The target is a sulfhydryl oxidase from Aegilops tauschii subsp. strangulata, possibly a single domain of it: MDTKVAPLTKEEVGRATWMLLHTIAAQFPDEPTRQQKRDAKELMALLSRIYPCKECAEHFKEVLKANPVQAGSQAEFSQWLCYVHNVVNRRSKRGEPKQIL

The starting binder is an antibody Fv: VH: QVQLQQSGAELVKPGASVKLSCKASGYTFTSDLIYWVKQRPGQGLEWIGEILLSNGDTNFNEKFKSKATLTVDKSSSTAYMQLSSLTSEDSAVYYCTREPLGAYWGQGTLVTVSA VL: DIQMTQSPASLSVSVGETVTITCRASENVLFVLAWYQQKQGKSPQLLVYASNNLADGVPSRFSGSGSGTQYSLKINSLQSEDFGSYYCQHTFRDPRTFGGGTKLEIK

The site has an acidic helical stretch carrying E55, E58, H59 and E62, which continues through V63, K65 and A66 into a loop with N67, P68 and Q70. A second helical stretch presents Q79, W80, Y83 and V87, then turns basic at R90 and R91, ahead of a loop with S92, K93 and R94. Numbering is sequential along each chain, and binder residues are always marked heavy-chain or light-chain. All structures and binding outcomes here are computed rather than measured.

The first step changes heavy-chain L to Q at position 52, light-chain V to F at position 32 and light-chain R to Q at position 96. The leucine rests on target R91, the valine on Y83, and the arginine lies near the like-charged R90. Checked in silico, the combination looks like a major downgrade, and the starting design remains the current lead. The variant has no reliable binding geometry, so its contacts cannot be read. Lost nonpolar packing or crowding beside Y83 could be responsible.

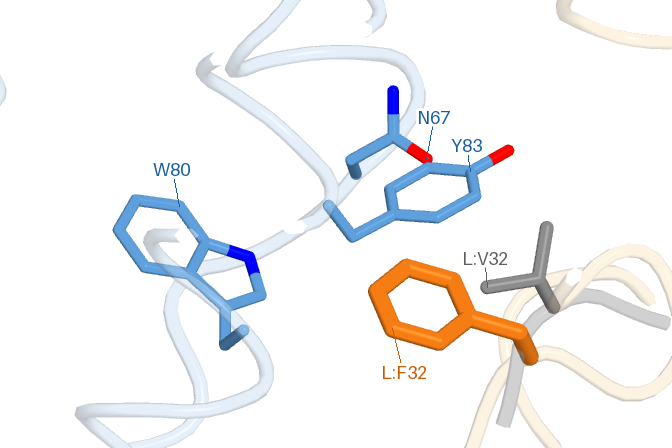
Light-chain V to F at position 32 with target N67, W80 and Y83; close-ups show the old side chain in gray, the new one in orange and target residues in blue. Throughout, dashed lines are the polar contacts of just the one model drawn; the discussion ignores those that don't recur across predictions.

The next step changes heavy-chain D to E at position 57, light-chain F to V at position 92 and light-chain R to D at position 96. The aspartate forms a salt bridge with target R94, the phenylalanine lies against Y83, and the arginine is near R90. With these changes, affinity will probably decrease sharply, so they are dropped. The complex is again too uncertain to interpret. Placing an acid near R90 is evidently not enough in this combination, which also removes an aromatic partner of Y83.

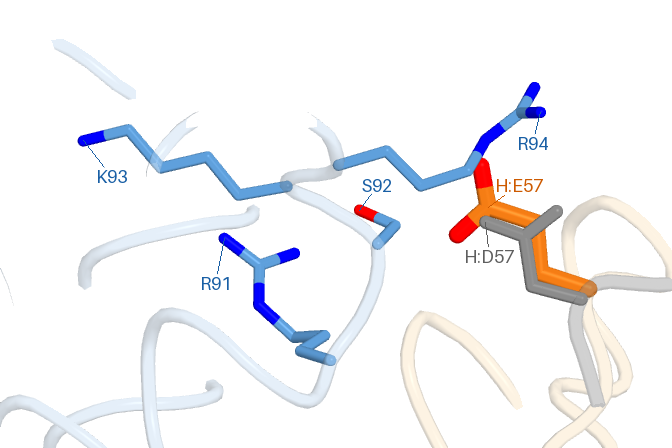
Heavy-chain D to E at position 57, with the variant laid onto the earlier design's pose, beside target R91, S92, K93 and R94.

Heavy-chain L to I at position 33 alters a CDR-H1 residue that packs against target R90. With the current lead as the baseline, predicted affinity stays about level, and leucine is retained. Isoleucine makes the same contact, suggesting that either isomer can cover the nonpolar part of the arginine side chain.

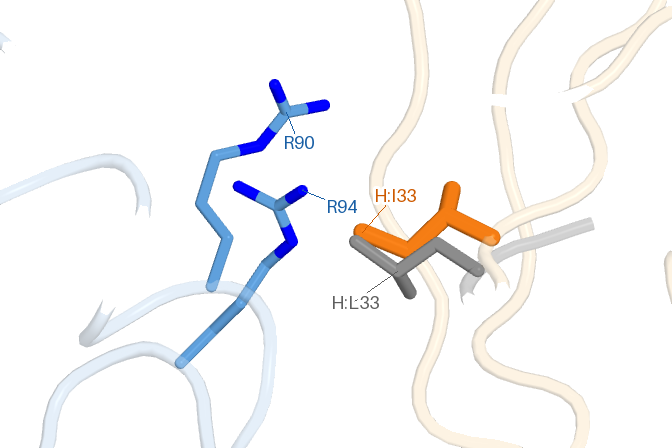
Heavy-chain L to I at position 33, with target R90 and R94.

Another step combines heavy-chain D to E at position 57, heavy-chain P to Y at position 100 and light-chain R to L at position 96. The old residues respectively pair with target R94, pack on E62 and A66, and sit near R90. With these applied, binding is predicted to be reduced, and none is kept. The tyrosine hydrogen-bonds to H59 and reaches V63 and V87, but the glutamate touches R94 without a salt bridge, and the leucine finds no consistent partner. The lost charge pair or the loss of proline's rigidity in CDR-H3 may outweigh the added contacts.

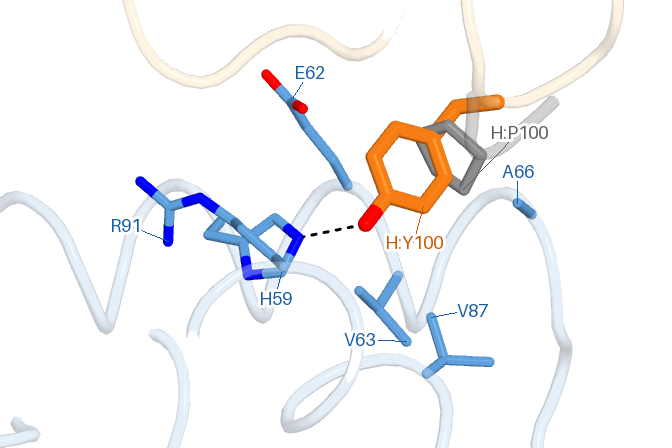
Heavy-chain P to Y at position 100, with target H59, E62, V63, A66, V87 and R91.

The following step changes heavy-chain D to F at position 32, heavy-chain S to G at position 54 and light-chain V to P at position 32. Only the valine has a stable contact, with target Y83. In silico, this looks like an upgrade, and all three changes enter the current lead. The phenylalanine lies across E58, H59 and E62, the proline keeps the Y83 contact, and the glycine makes no lasting contact. Heavy-chain P100 also gains V63, while light-chain F31 gains N67 and Y83. Replacing an acid beside an acidic helix with a broad ring plausibly removes repulsion and adds packing, although this step cannot apportion credit.

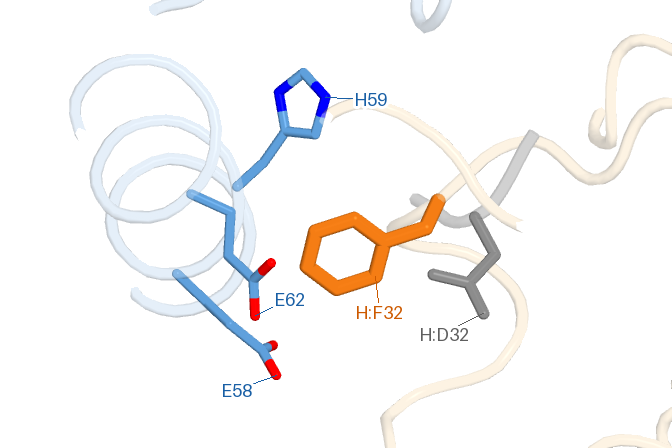
Heavy-chain D to F at position 32, with target E58, H59 and E62.

Next come heavy-chain S to G at position 31, light-chain Y to R at position 49 and light-chain D to Q at position 56. The serine grazes target E55, E58, H59 and R91, the tyrosine packs on A66 and P68, and the aspartate forms a salt bridge with K65. Affinity will probably fall steeply with this set, and the current lead stands. No dependable binding arrangement emerges. Adding a positive charge and removing a negative one near K65 may be unfavorable, though the glycine could also contribute.

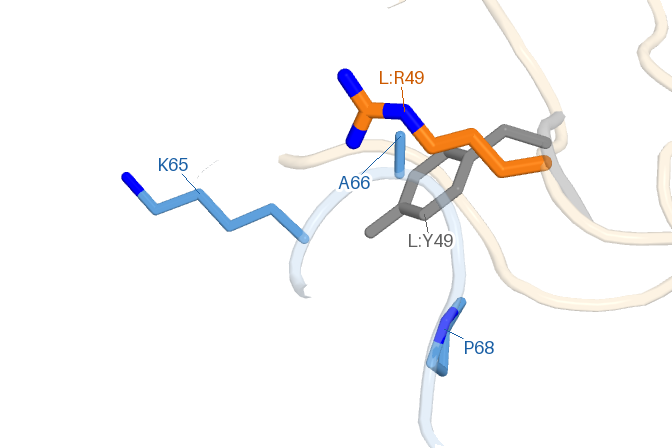
Light-chain Y to R at position 49, with target K65, A66 and P68.

Light-chain Y to S at position 49 changes, on its own, the framework residue lying against target A66 and P68. Relative to the current lead, it raises predicted affinity and is carried forward. Serine touches A66 and hydrogen-bonds to its backbone, while light-chain N53 gains a hydrogen bond to the K65 backbone and packs on P68. Heavy-chain P100 and L101 lose A66, and light-chain F31 loses N67. A small polar side chain seems to let CDR-L2 reach the backbone at the helix end, which tyrosine or arginine may obstruct.

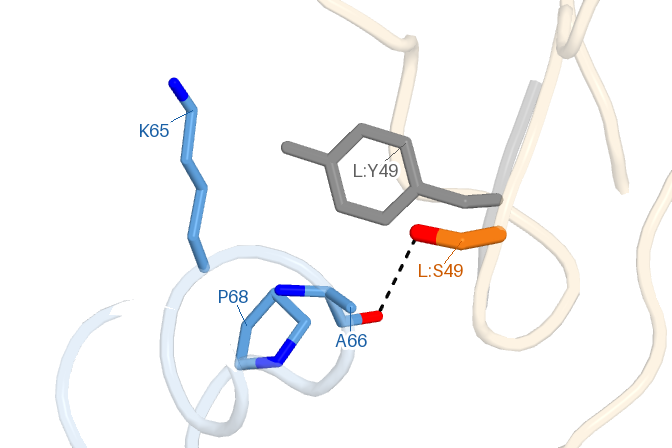
Light-chain Y to S at position 49, with target K65, A66 and P68.

The next step pairs heavy-chain L to T at position 101 with light-chain R to F at position 96. The leucine now has no regular target contact, and the arginine presses against the like-charged R90. With both applied, binding is presumably enhanced, and the pair joins the current lead. Phenylalanine packs on R90, threonine brushes A66, and heavy-chain T28 gains packing on E55 and a hydrogen bond to E58. An aromatic ring can lie against arginine without repelling it, a plausible source of the gain, but the two changes are not separated. Glutamine, aspartate and leucine also removed the positive charge, each in a combination that fared worse, so charge removal does not guarantee improvement.

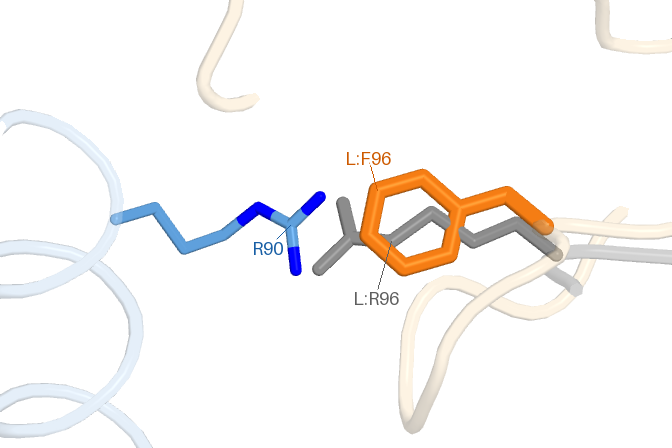
Light-chain R to F at position 96, with target R90.

Two heavy-chain changes follow: T to I at position 28 and R to S at position 98. The threonine packs on target E55 and hydrogen-bonds to E58, and the arginine forms a salt bridge with E62. Checked computationally, the pair looks like a severe downgrade and is discarded. Neither replacement holds a target contact. Heavy-chain F32, L33 and N55 also lose E58, R91 and K93 respectively, although heavy-chain P100 regains A66. The acidic helix appears to need at least one of these polar partners.

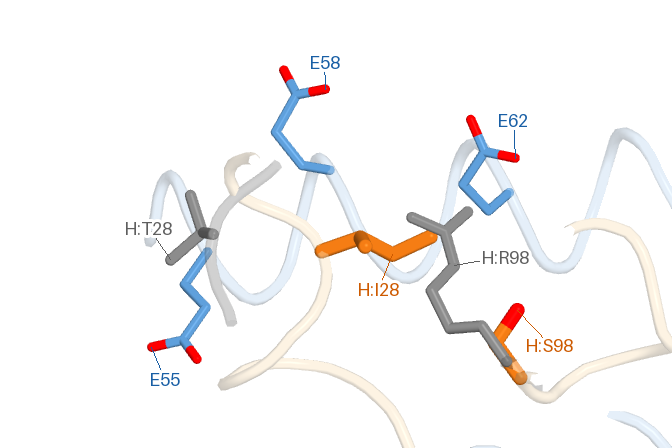
Heavy-chain T to I at position 28 and R to S at position 98, with target E55, E58 and E62.

Heavy-chain L to N at position 33 is then combined with light-chain L to I at position 30. The first leucine now covers target R90 and R91, and the second touches Q79. With this pair, affinity will probably decrease, so both leucines stay. Asparagine hydrogen-bonds to the R90 backbone and packs only on R91, while isoleucine preserves the Q79 contact. Heavy-chain N55 loses K93, and light-chain F31 loses Q70. The hydrogen bond may not repay the lost nonpolar cover on R90, though the light-chain change could share the cost.

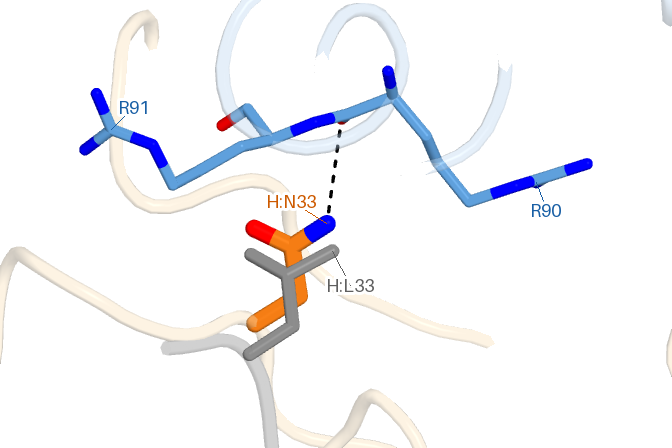
Heavy-chain L to N at position 33, with target R90 and R91.

Another step changes heavy-chain L to F at position 33 and light-chain A to L at position 50. The leucine rests on target R90 and R91, while the alanine only skims A66, N67 and P68. Against the current lead, this lowers predicted affinity greatly and is not adopted. Phenylalanine keeps both arginine contacts, and the new leucine reaches N67, Q70 and Y83. Elsewhere, Q79 passes from light-chain L30 to F31, and heavy-chain P100 gains A66, while heavy-chain T28 and N55 lose E55 and K93. The contacts do not clearly explain so large a drop; added bulk may shift the fit.

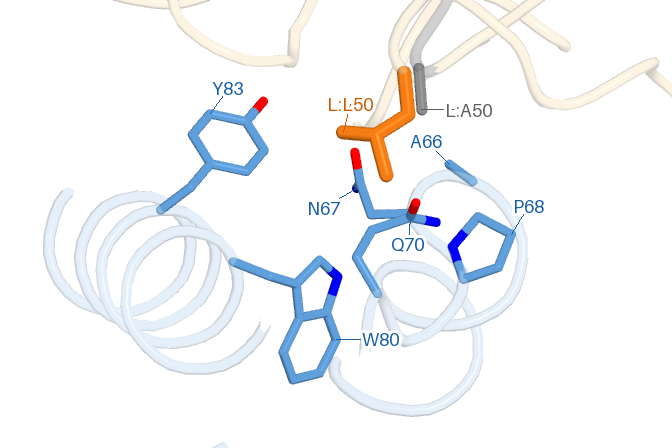
Light-chain A to L at position 50, with target A66, N67, P68, Q70, W80 and Y83.

Heavy-chain F to K at position 32 replaces the ring that spans target E58, H59 and E62. With it applied, binding is presumably much reduced, and phenylalanine stays. Lysine touches H59 and forms a salt bridge with E62, but no longer packs on E58. The hydrogen bonds from heavy-chain T28 to E58 and from heavy-chain S31 to R91 are lost, as is the heavy-chain N55 contact with K93. Complementary charge appears to be a poor substitute for a ring that may also hold CDR-H1 in place.

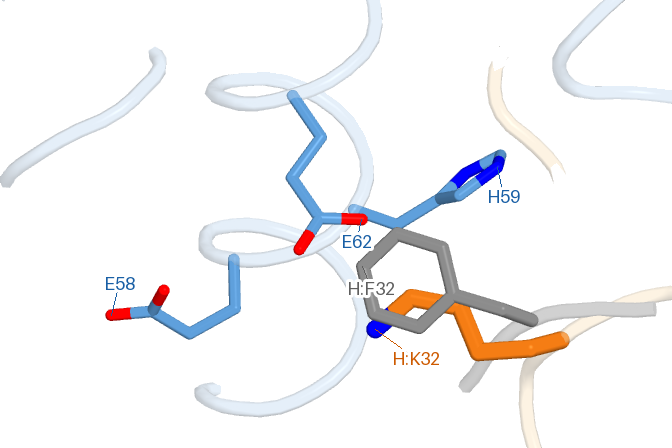
Heavy-chain F to K at position 32, with target E58, H59 and E62.

Heavy-chain T to K at position 30 concerns a residue in only slight contact with target E55. In silico, it looks like a wash, and the current lead is unchanged. Lysine packs on E55 and forms a salt bridge with it, while heavy-chain N55 loses K93. The charge pair may gain little because it costs both hydration and side-chain freedom.

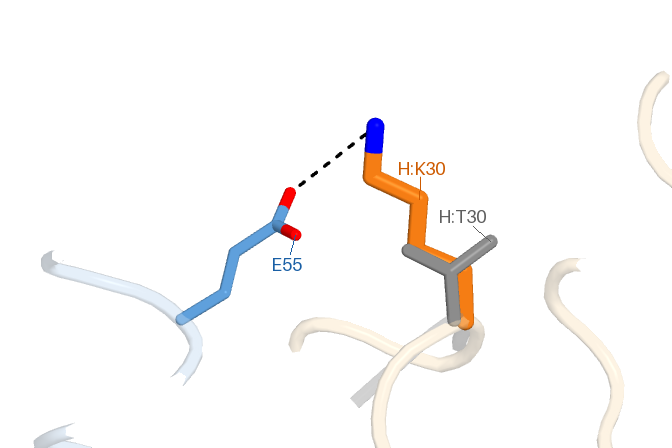
Heavy-chain T to K at position 30, with target E55.

Heavy-chain F to N at position 32 again replaces the ring on target E58, H59 and E62. In this case affinity will probably decrease, and the change is not kept. Asparagine makes only glancing contact with H59 and E62. Heavy-chain F29 and T30 pick up contacts with the acidic helix, but heavy-chain T28 loses its E55 packing and an E58 hydrogen bond, and heavy-chain S31 loses its bond to R91. Taken with the aspartate and lysine results, this suggests that the position needs a broad nonpolar surface.

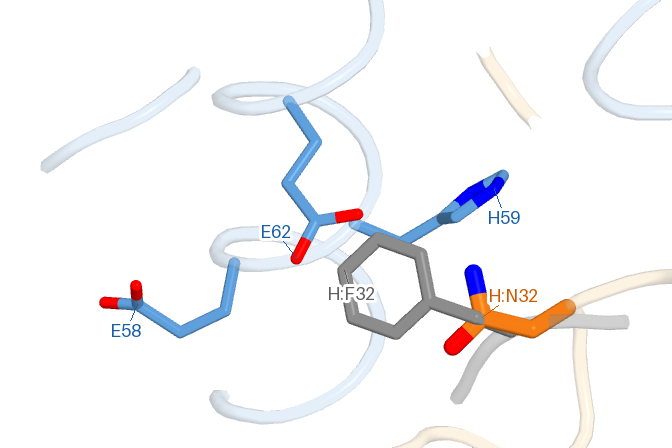
Heavy-chain F to N at position 32, with target E58, H59 and E62.

Heavy-chain T to S at position 101 trims a residue that just reaches target A66. Compared with the current lead, it keeps predicted affinity at baseline, and threonine is retained. Serine makes the same faint contact, so the methyl group probably contributes little. Heavy-chain N55 again loses K93, a contact that appears dispensable.

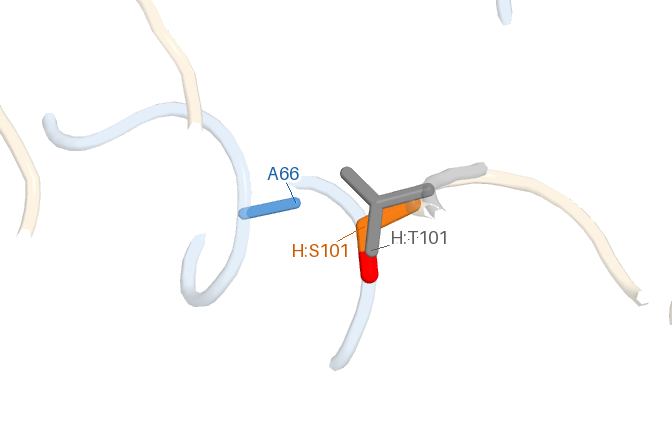
Heavy-chain T to S at position 101, with target A66.

The best design overall is the current lead: VH: QVQLQQSGAELVKPGASVKLSCKASGYTFTSFLIYWVKQRPGQGLEWIGEILLGNGDTNFNEKFKSKATLTVDKSSSTAYMQLSSLTSEDSAVYYCTREPTGAYWGQGTLVTVSA VL: DIQMTQSPASLSVSVGETVTITCRASENVLFPLAWYQQKQGKSPQLLVSASNNLADGVPSRFSGSGSGTQYSLKINSLQSEDFGSYYCQHTFRDPFTFGGGTKLEIK

It carries heavy-chain F32, G54 and T101 and light-chain P32, S49 and F96. Its modelled interface is confident, and it is predicted to bind far better than the starting design.

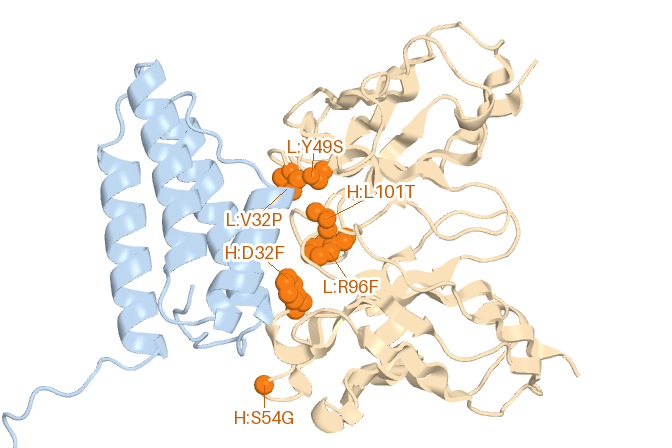
The whole final complex, with the target in pale blue, the binder in pale orange and side chains that differ from the start as orange spheres.

On the acidic helix, the predictions favor an aromatic ring at heavy-chain 32 across target E58, H59 and E62, supported by polar partners: heavy-chain T28 and S31 for E58, E99 for H59 and R98 for E62. At the helix end, they favor a small hydrogen-bonding residue at light-chain 49, with light-chain N53 bonding to the K65 backbone and D56 pairing with its charge. Target Y83 is held by light-chain F31, P32 and T91. Around R90, the favored arrangement combines acids at heavy-chain 50 and light-chain 94, a medium aliphatic residue at heavy-chain 33 and a ring in place of the positive charge at light-chain 96. Heavy-chain positions 30 and 101 tolerate the substitutions tried.

The predictions argue against lysine or asparagine at heavy-chain 32 and bulk at light-chain 49. They also disfavor removing heavy-chain T28 and R98 together, or enlarging heavy-chain 33 and light-chain 50 together. A new salt bridge or hydrogen bond is not in itself a predicted gain on this target, particularly when it comes at the expense of nonpolar packing.